Target, a universal stress protein from Lactobacillaceae: MYQHILVPLDGSSNANEALKAAIDLAKDWHASLLLLHVTDINQFGGYARGLAYTEVIASMRENATELMTRAKELATAAGVTVTTANLEGAPKQQITDVANDAENGIDLIVIGKSGTNAFSRLVVGSTTTYVVQHAHPNVFVINDIAED

Starting minibinder, 66 residues: MKKLTKEFILELLRKYKGKDVIIAHPFQGYIELNYDKKKGKFSISFKAKSKEAFEMFEEVAKEIKQ

Computed backbone of the complex, before any changes:
């Protein structure tokens, strides 16, 4: 079926649901996972310089490391071959670049439906929408939102 | 790059029943399944980028509603 699955993670419940589904699929297909987190260091609008900015960036990197360590542990505990990548930059651009790089061999992206914005009631977030439109691999968007 | 097939889409939709799901391919389009808890029903929509993809998504939609 598929052999190399990219799973973007941002710590949201939607990303966690995507990770669970990707682990299940990887077990069924004997596929590997590449777990990817992109820290958006530009989200502060270039505002701060000095110590406060440095402390925020260090905290974001520490949070990214913790997130990815826990995600890798979950996949490894399920017996799935997993690697991780922590990148910095624009999430939608970095995710698409990793997916489209032929050397990575990604043939499926499993991604959560929304982190912060809904485009319609049927809907994906801006990062997920960009990935669906620009990524070369197939995209499986999944979400356990339900409550409305 | 793998093409989406009816069989693959049905496998995912059946395996993940009760969840909101989109399955997309850059040159075929996408198919989306959403569950409406208030009505106790799901809805299917799709956008096809070719006639062949349209026919495939249409067949999936018919089979899922059975």

The site centered on the target's strand from Asn138 to Asn143, which paired with the binder's first strand. Beside it, the binder's first helix covered target Ala21, Leu25, Trp29 and Phe140. All structures and binding outcomes here were computational estimates, and none was measured.

## Variant 1: Y16F

Binder Tyr16 lay against target Ala21, Leu25, Phe140 and Ile142 and hydrogen-bonded to the Ala21 backbone. The replacement was computed to be neutral. Phenylalanine lost the bond but kept those neighbors, suggesting that the ring mattered more than the hydroxyl.

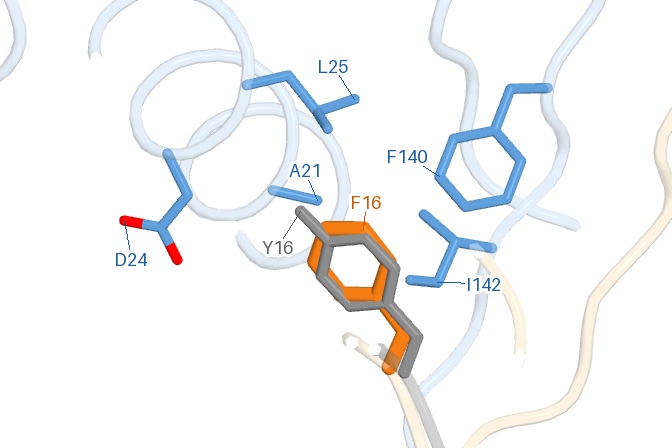
Y16F (old side chain gray, new orange) with target Ala21, Leu25, Phe140 and Ile142 (blue). Only one of the repeated predictions is pictured each time, with dashes for its possible hydrogen bonds; a bond that most other predictions lack is treated as absent in the text.

## Variant 2: K3L

Binder Lys3 only grazed target Asn138. Predicted binding hardly changed. Leucine was equally peripheral, which probably explained the indifference.

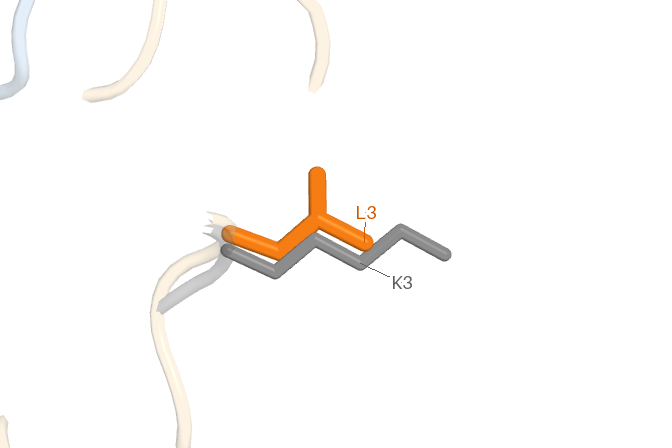
K3L, with no target residue close enough to draw.

## Variant 3: Y16F/I22P

The Tyr16 replacement returned alongside one at binder Ile22, which touched target Val141 and shared a backbone hydrogen bond with it. The pair was computed to be strongly unfavorable, with no reliable binding mode. Since Y16F alone was neutral, proline was the likely cause: it lacks the amide hydrogen used in strand pairing.

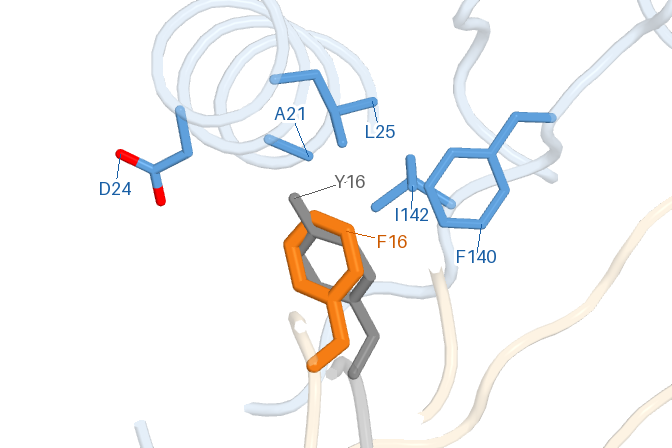
Y16F near target Ala21, Leu25, Phe140 and Ile142.

## Variant 4: L4T/N34G

Binder Leu4 rested against target Asn138, and binder Asn34 hydrogen-bonded to target Lys113. This variant was computed to be much less favorable. Neither new residue held a steady contact, and the binder's N-terminus lost its contacts with target Met1, Tyr2 and His136. Threonine may have loosened that end, or glycine may have destabilized the binder's second strand.

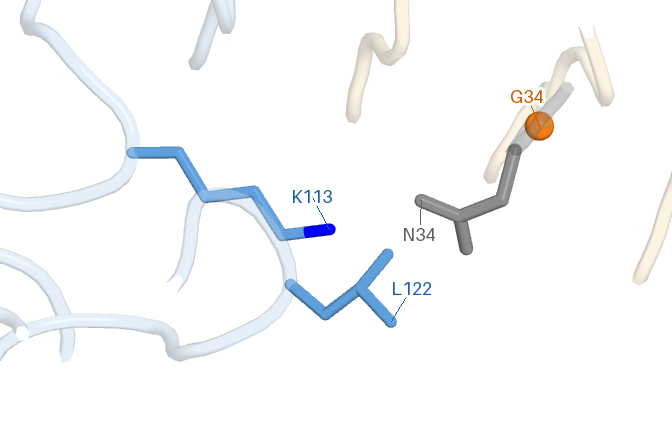
N34G near target Lys113 and Leu122.

## Variant 5: Y16R/E32A

Binder Tyr16 filled the hydrophobic patch around target Phe140, while binder Glu32 formed a salt bridge with target Lys113. Replacing both was computed to be highly unfavorable, and the binder could not be placed with confidence. A charge in the patch, the removal of the bridge, or both could have been responsible.

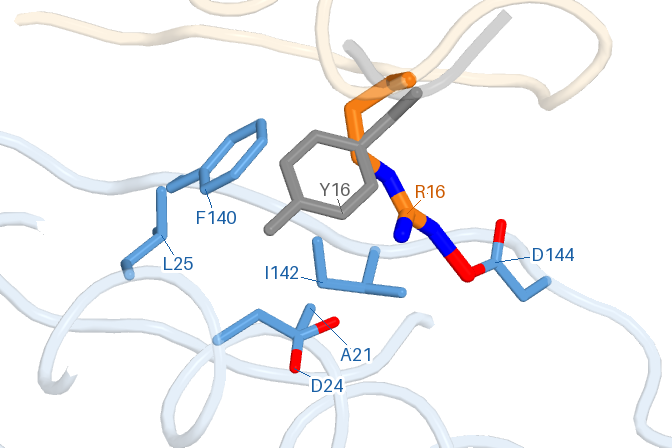
Y16R near target Ala21, Asp24, Leu25, Phe140 and Ile142.

## Variant 6: E11R/L12D

In the binder's first helix, Glu11 brushed target Met1 and Trp29, and Leu12 nestled against target Leu25, Trp29 and Phe140. The computed effect was severely unfavorable, leaving no dependable pose. Burying aspartate among hydrophobic side chains seemed the likelier problem, though it was not tested alone.

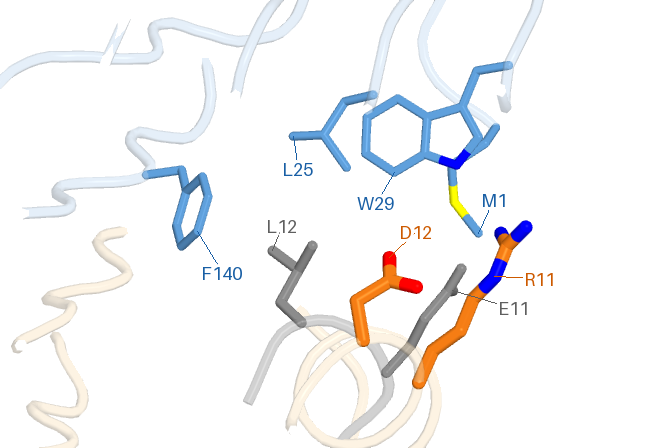
E11R/L12D laid onto the earlier design's pose, with target Met1, Leu25, Trp29 and Phe140.

## Variant 7: Y16T/A24I

Binder Tyr16 covered target Phe140 and its neighbors, and binder Ala24 paired through its backbone with target Val139. Together the replacements were computed to be very unfavorable, and the docking became uncertain. Threonine may have underfilled the patch, while isoleucine may have crowded the paired strands.

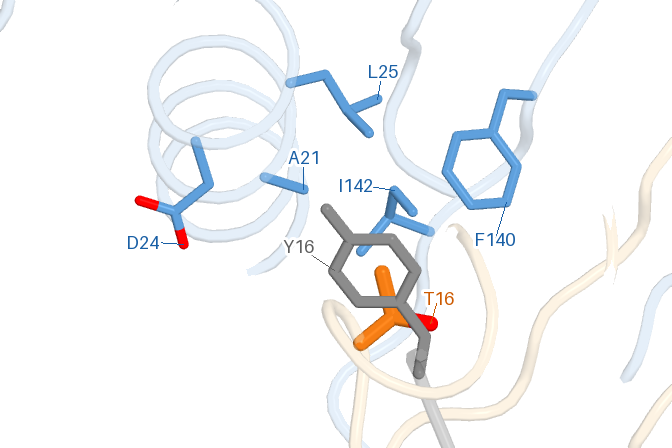
Y16T near target Ala21, Leu25, Phe140 and Ile142.

## Variant 8: L12A/S43A

Binder Leu12 contacted target Leu25, Trp29 and Phe140, whereas binder Ser43 had no lasting target contact. Predicted binding fell sharply, and no convincing complex emerged. A cavity left by shortening Leu12 would fit, although an effect of S43A on the fold could not be excluded.

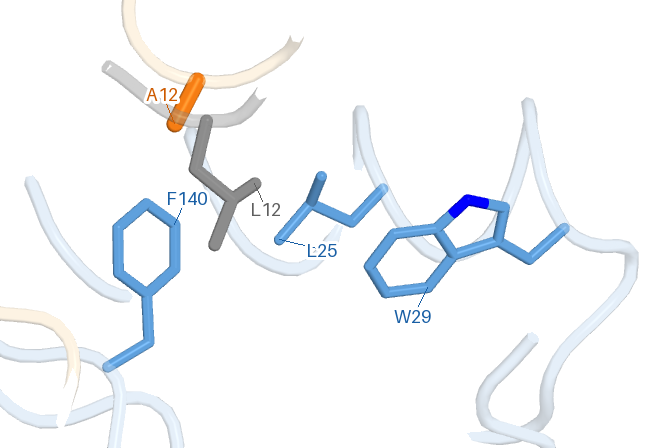
L12A near target Leu25, Trp29 and Phe140.

## Variant 9: G18H/I22F

Binder Gly18 sat in a loop without a stable target contact, and binder Ile22 paired with target Val141. The combination was computed to be roughly neutral. His18 skimmed target Ile145, and Phe22 kept the pairing while also reaching target Val132. Lost contacts with target Leu25 and Lys113 may have offset those gains.

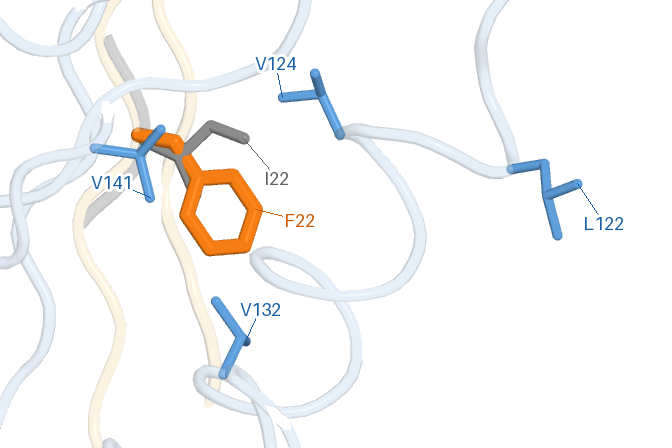
I22F near target Leu122, Val124, Val132 and Val141.

## Variant 10: K15R/D20H

Binder Lys15 touched target Leu25 and formed a salt bridge with target Asp28. Binder Asp20 had one with target Lys113 and paired with the target's Asn143 backbone. This variant was computed to be favorable and became the current lead.

Arg15 kept the old contacts and reached target Asp24, hydrogen-bonding to its backbone. His20 retained the pairing and traded its salt bridge for hydrogen bonds to target Lys113 and Asn143. Arginine's longer reach or histidine's hydrogen-bonding ring could have supplied the gain.

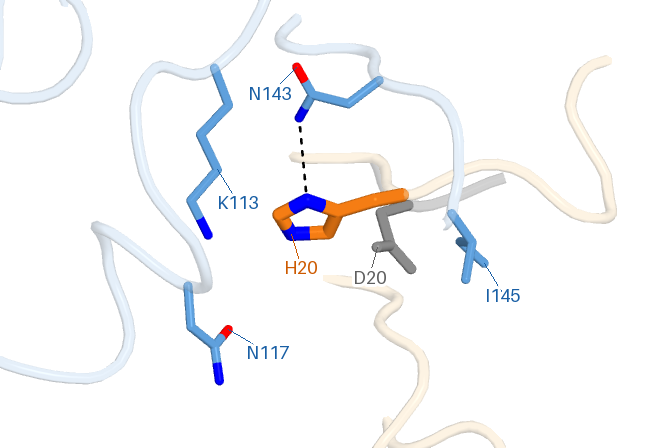
D20H near target Lys113, Asn117, Asn143 and Ile145.

## Variant 11: L4F/F8P

In the current lead, binder Leu4 lightly touched target Tyr2 and Asn138, and binder Phe8 leaned on target Tyr2 and Trp29. The pair was computed to be unfavorable. Phe4 lay against Asn138, but Pro8 reached only Tyr2, and the binder's N-terminus lost contacts with target His136 and Asn138. Proline plausibly disturbed the helix besides removing a ring, though L4F may have contributed.

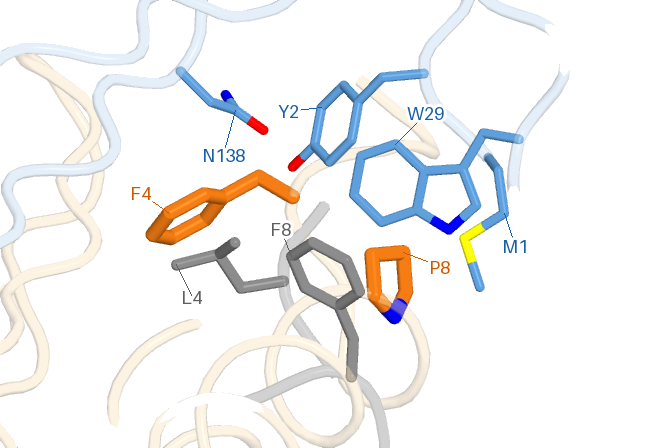
L4F/F8P near target Met1, Tyr2, Trp29 and Asn138.

## Variant 12: I23L

Binder Ile23 sat against target Phe140. Computed binding stayed about level with the current lead. Leucine kept that contact, as might be expected from a hydrophobic side chain of equal size.

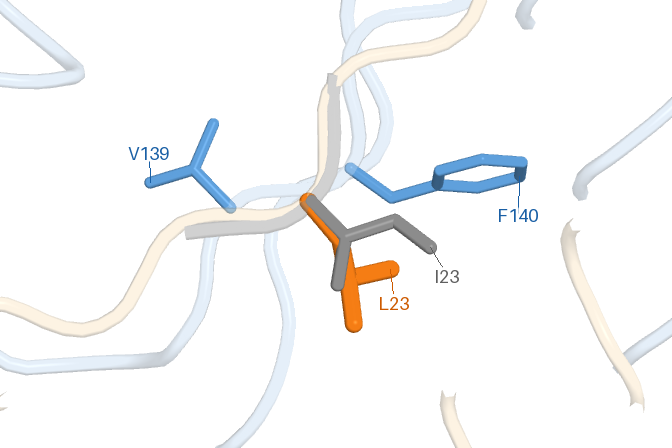
I23L near target Val139 and Phe140.

## Variant 13: M1H

Binder Met1 rested on target His136. The replacement was computed to be favorable and was carried forward. His1 kept the contact and added a hydrogen bond to the His136 backbone, which methionine's side chain could not donate. That may have secured the terminus. Binder His20 lost its bond to target Lys113, suggesting that one was dispensable.

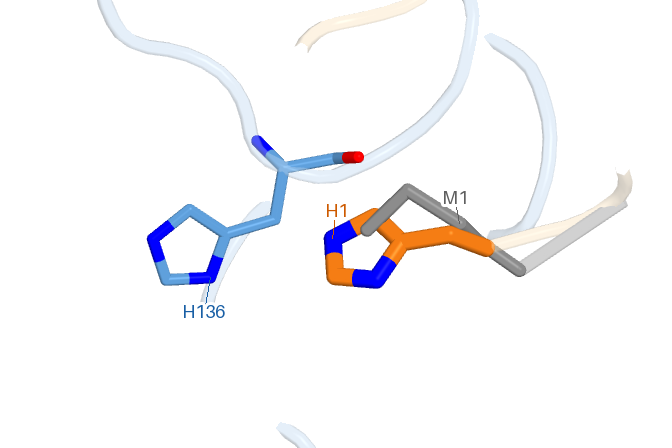
M1H beside target His136.

## Variant 14: H20N/A24E

Binder His20 engaged target Asn143 through both side chain and backbone, and binder Ala24 paired with target Val139. The result was computed to be strongly unfavorable, without a trustworthy pose. As with Y16T/A24I, enlarging Ala24 might have obstructed pairing, but neither variant isolated that change.

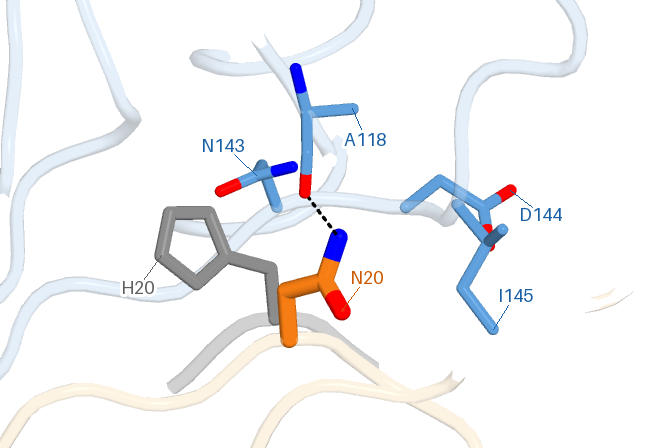
H20N near target Ala118, Asn143, Asp144 and Ile145.

## Variant 15: H25N

Binder His25 lay against target Asn138. This replacement was computed to be favorable, giving a new current lead. Asn25 hydrogen-bonded to Asn138, and neighboring binder Pro26 settled against target His136, although binder Ile23 left target Phe140. The smaller amide probably suited this end of the paired strands better.

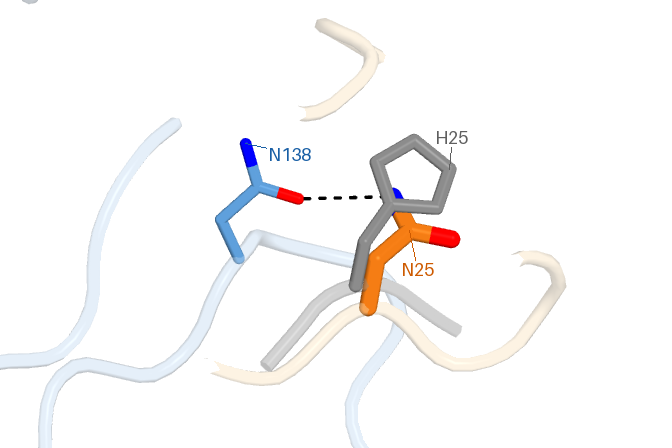
H25N beside target Asn138.

## Variant 16: I22K

Binder Ile22 still touched and paired with target Val141. The computed effect was negligible. Lysine preserved both interactions, presumably using its aliphatic stem for the contact. With the proline and phenylalanine variants, this suggested that the backbone mattered most here.

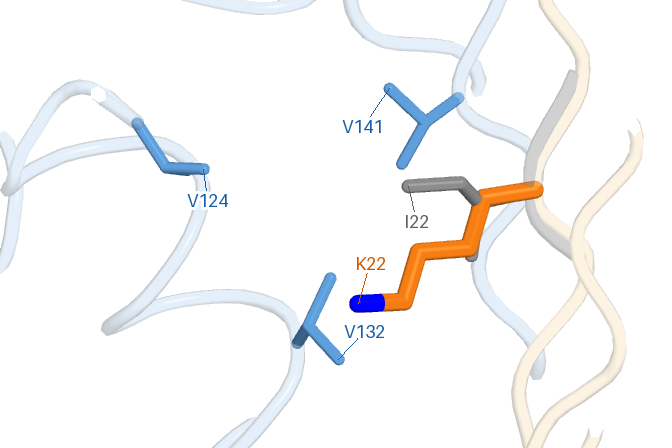
I22K near target Val124, Val132 and Val141.

## Variant 17: K19F

Binder Lys19 formed salt bridges with target Glu17 and Asp144 and touched target Ile142 and Asn143. The replacement was computed to make little difference. Phenylalanine lost the bridges but lay against Ile142, Asn143 and Asp144, so packing may have compensated for charge pairing.

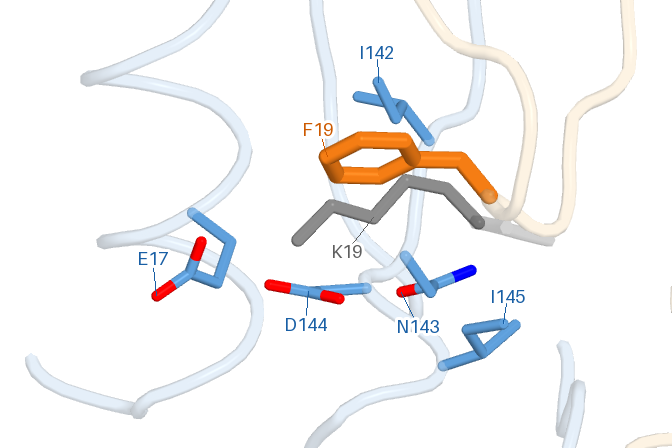
K19F near target Glu17, Ile142, Asn143 and Asp144.

The best design overall was variant 15, carrying M1H/K15R/D20H/H25N, and its predicted binding was far better than the starting design's.

Final sequence: HKKLTKEFILELLRRYKGKHVIIANPFQGYIELNYDKKKGKFSISFKAKSKEAFEMFEEVAKEIKQ

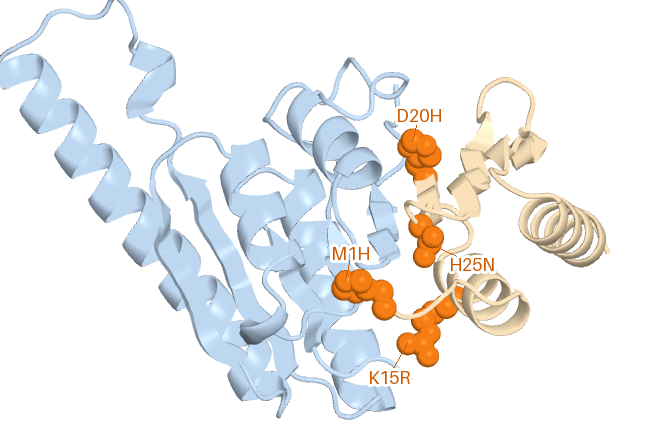
The final complex, with the target pale blue, the binder pale orange and the changed side chains as orange spheres.

The predictions favored a binder whose positions 20, 22 and 24 paired with the backbone of target Asn143, Val141 and Val139. Beside that strand, they favored hydrophobic bulk over target Leu25, Trp29 and Phe140, supplied by binder Phe8, Leu12 and an aromatic ring at 16. At the edges they favored hydrogen-bonding side chains: binder His1 by target His136, Asn25 by target Asn138 and, as a pair, Arg15 by target Asp28 with His20 by target Asn143. The His1 hydrogen bond was absent from the final model, so its role remained uncertain.

Binder positions 3, 19 and 23 tolerated the replacements tried, and 22 accepted phenylalanine or lysine. The predictions argued against proline in the pairing strand and, on evidence from double replacements only, against proline at 8, small or charged residues at 12 and 16, larger residues at 24, and L4T combined with N34G.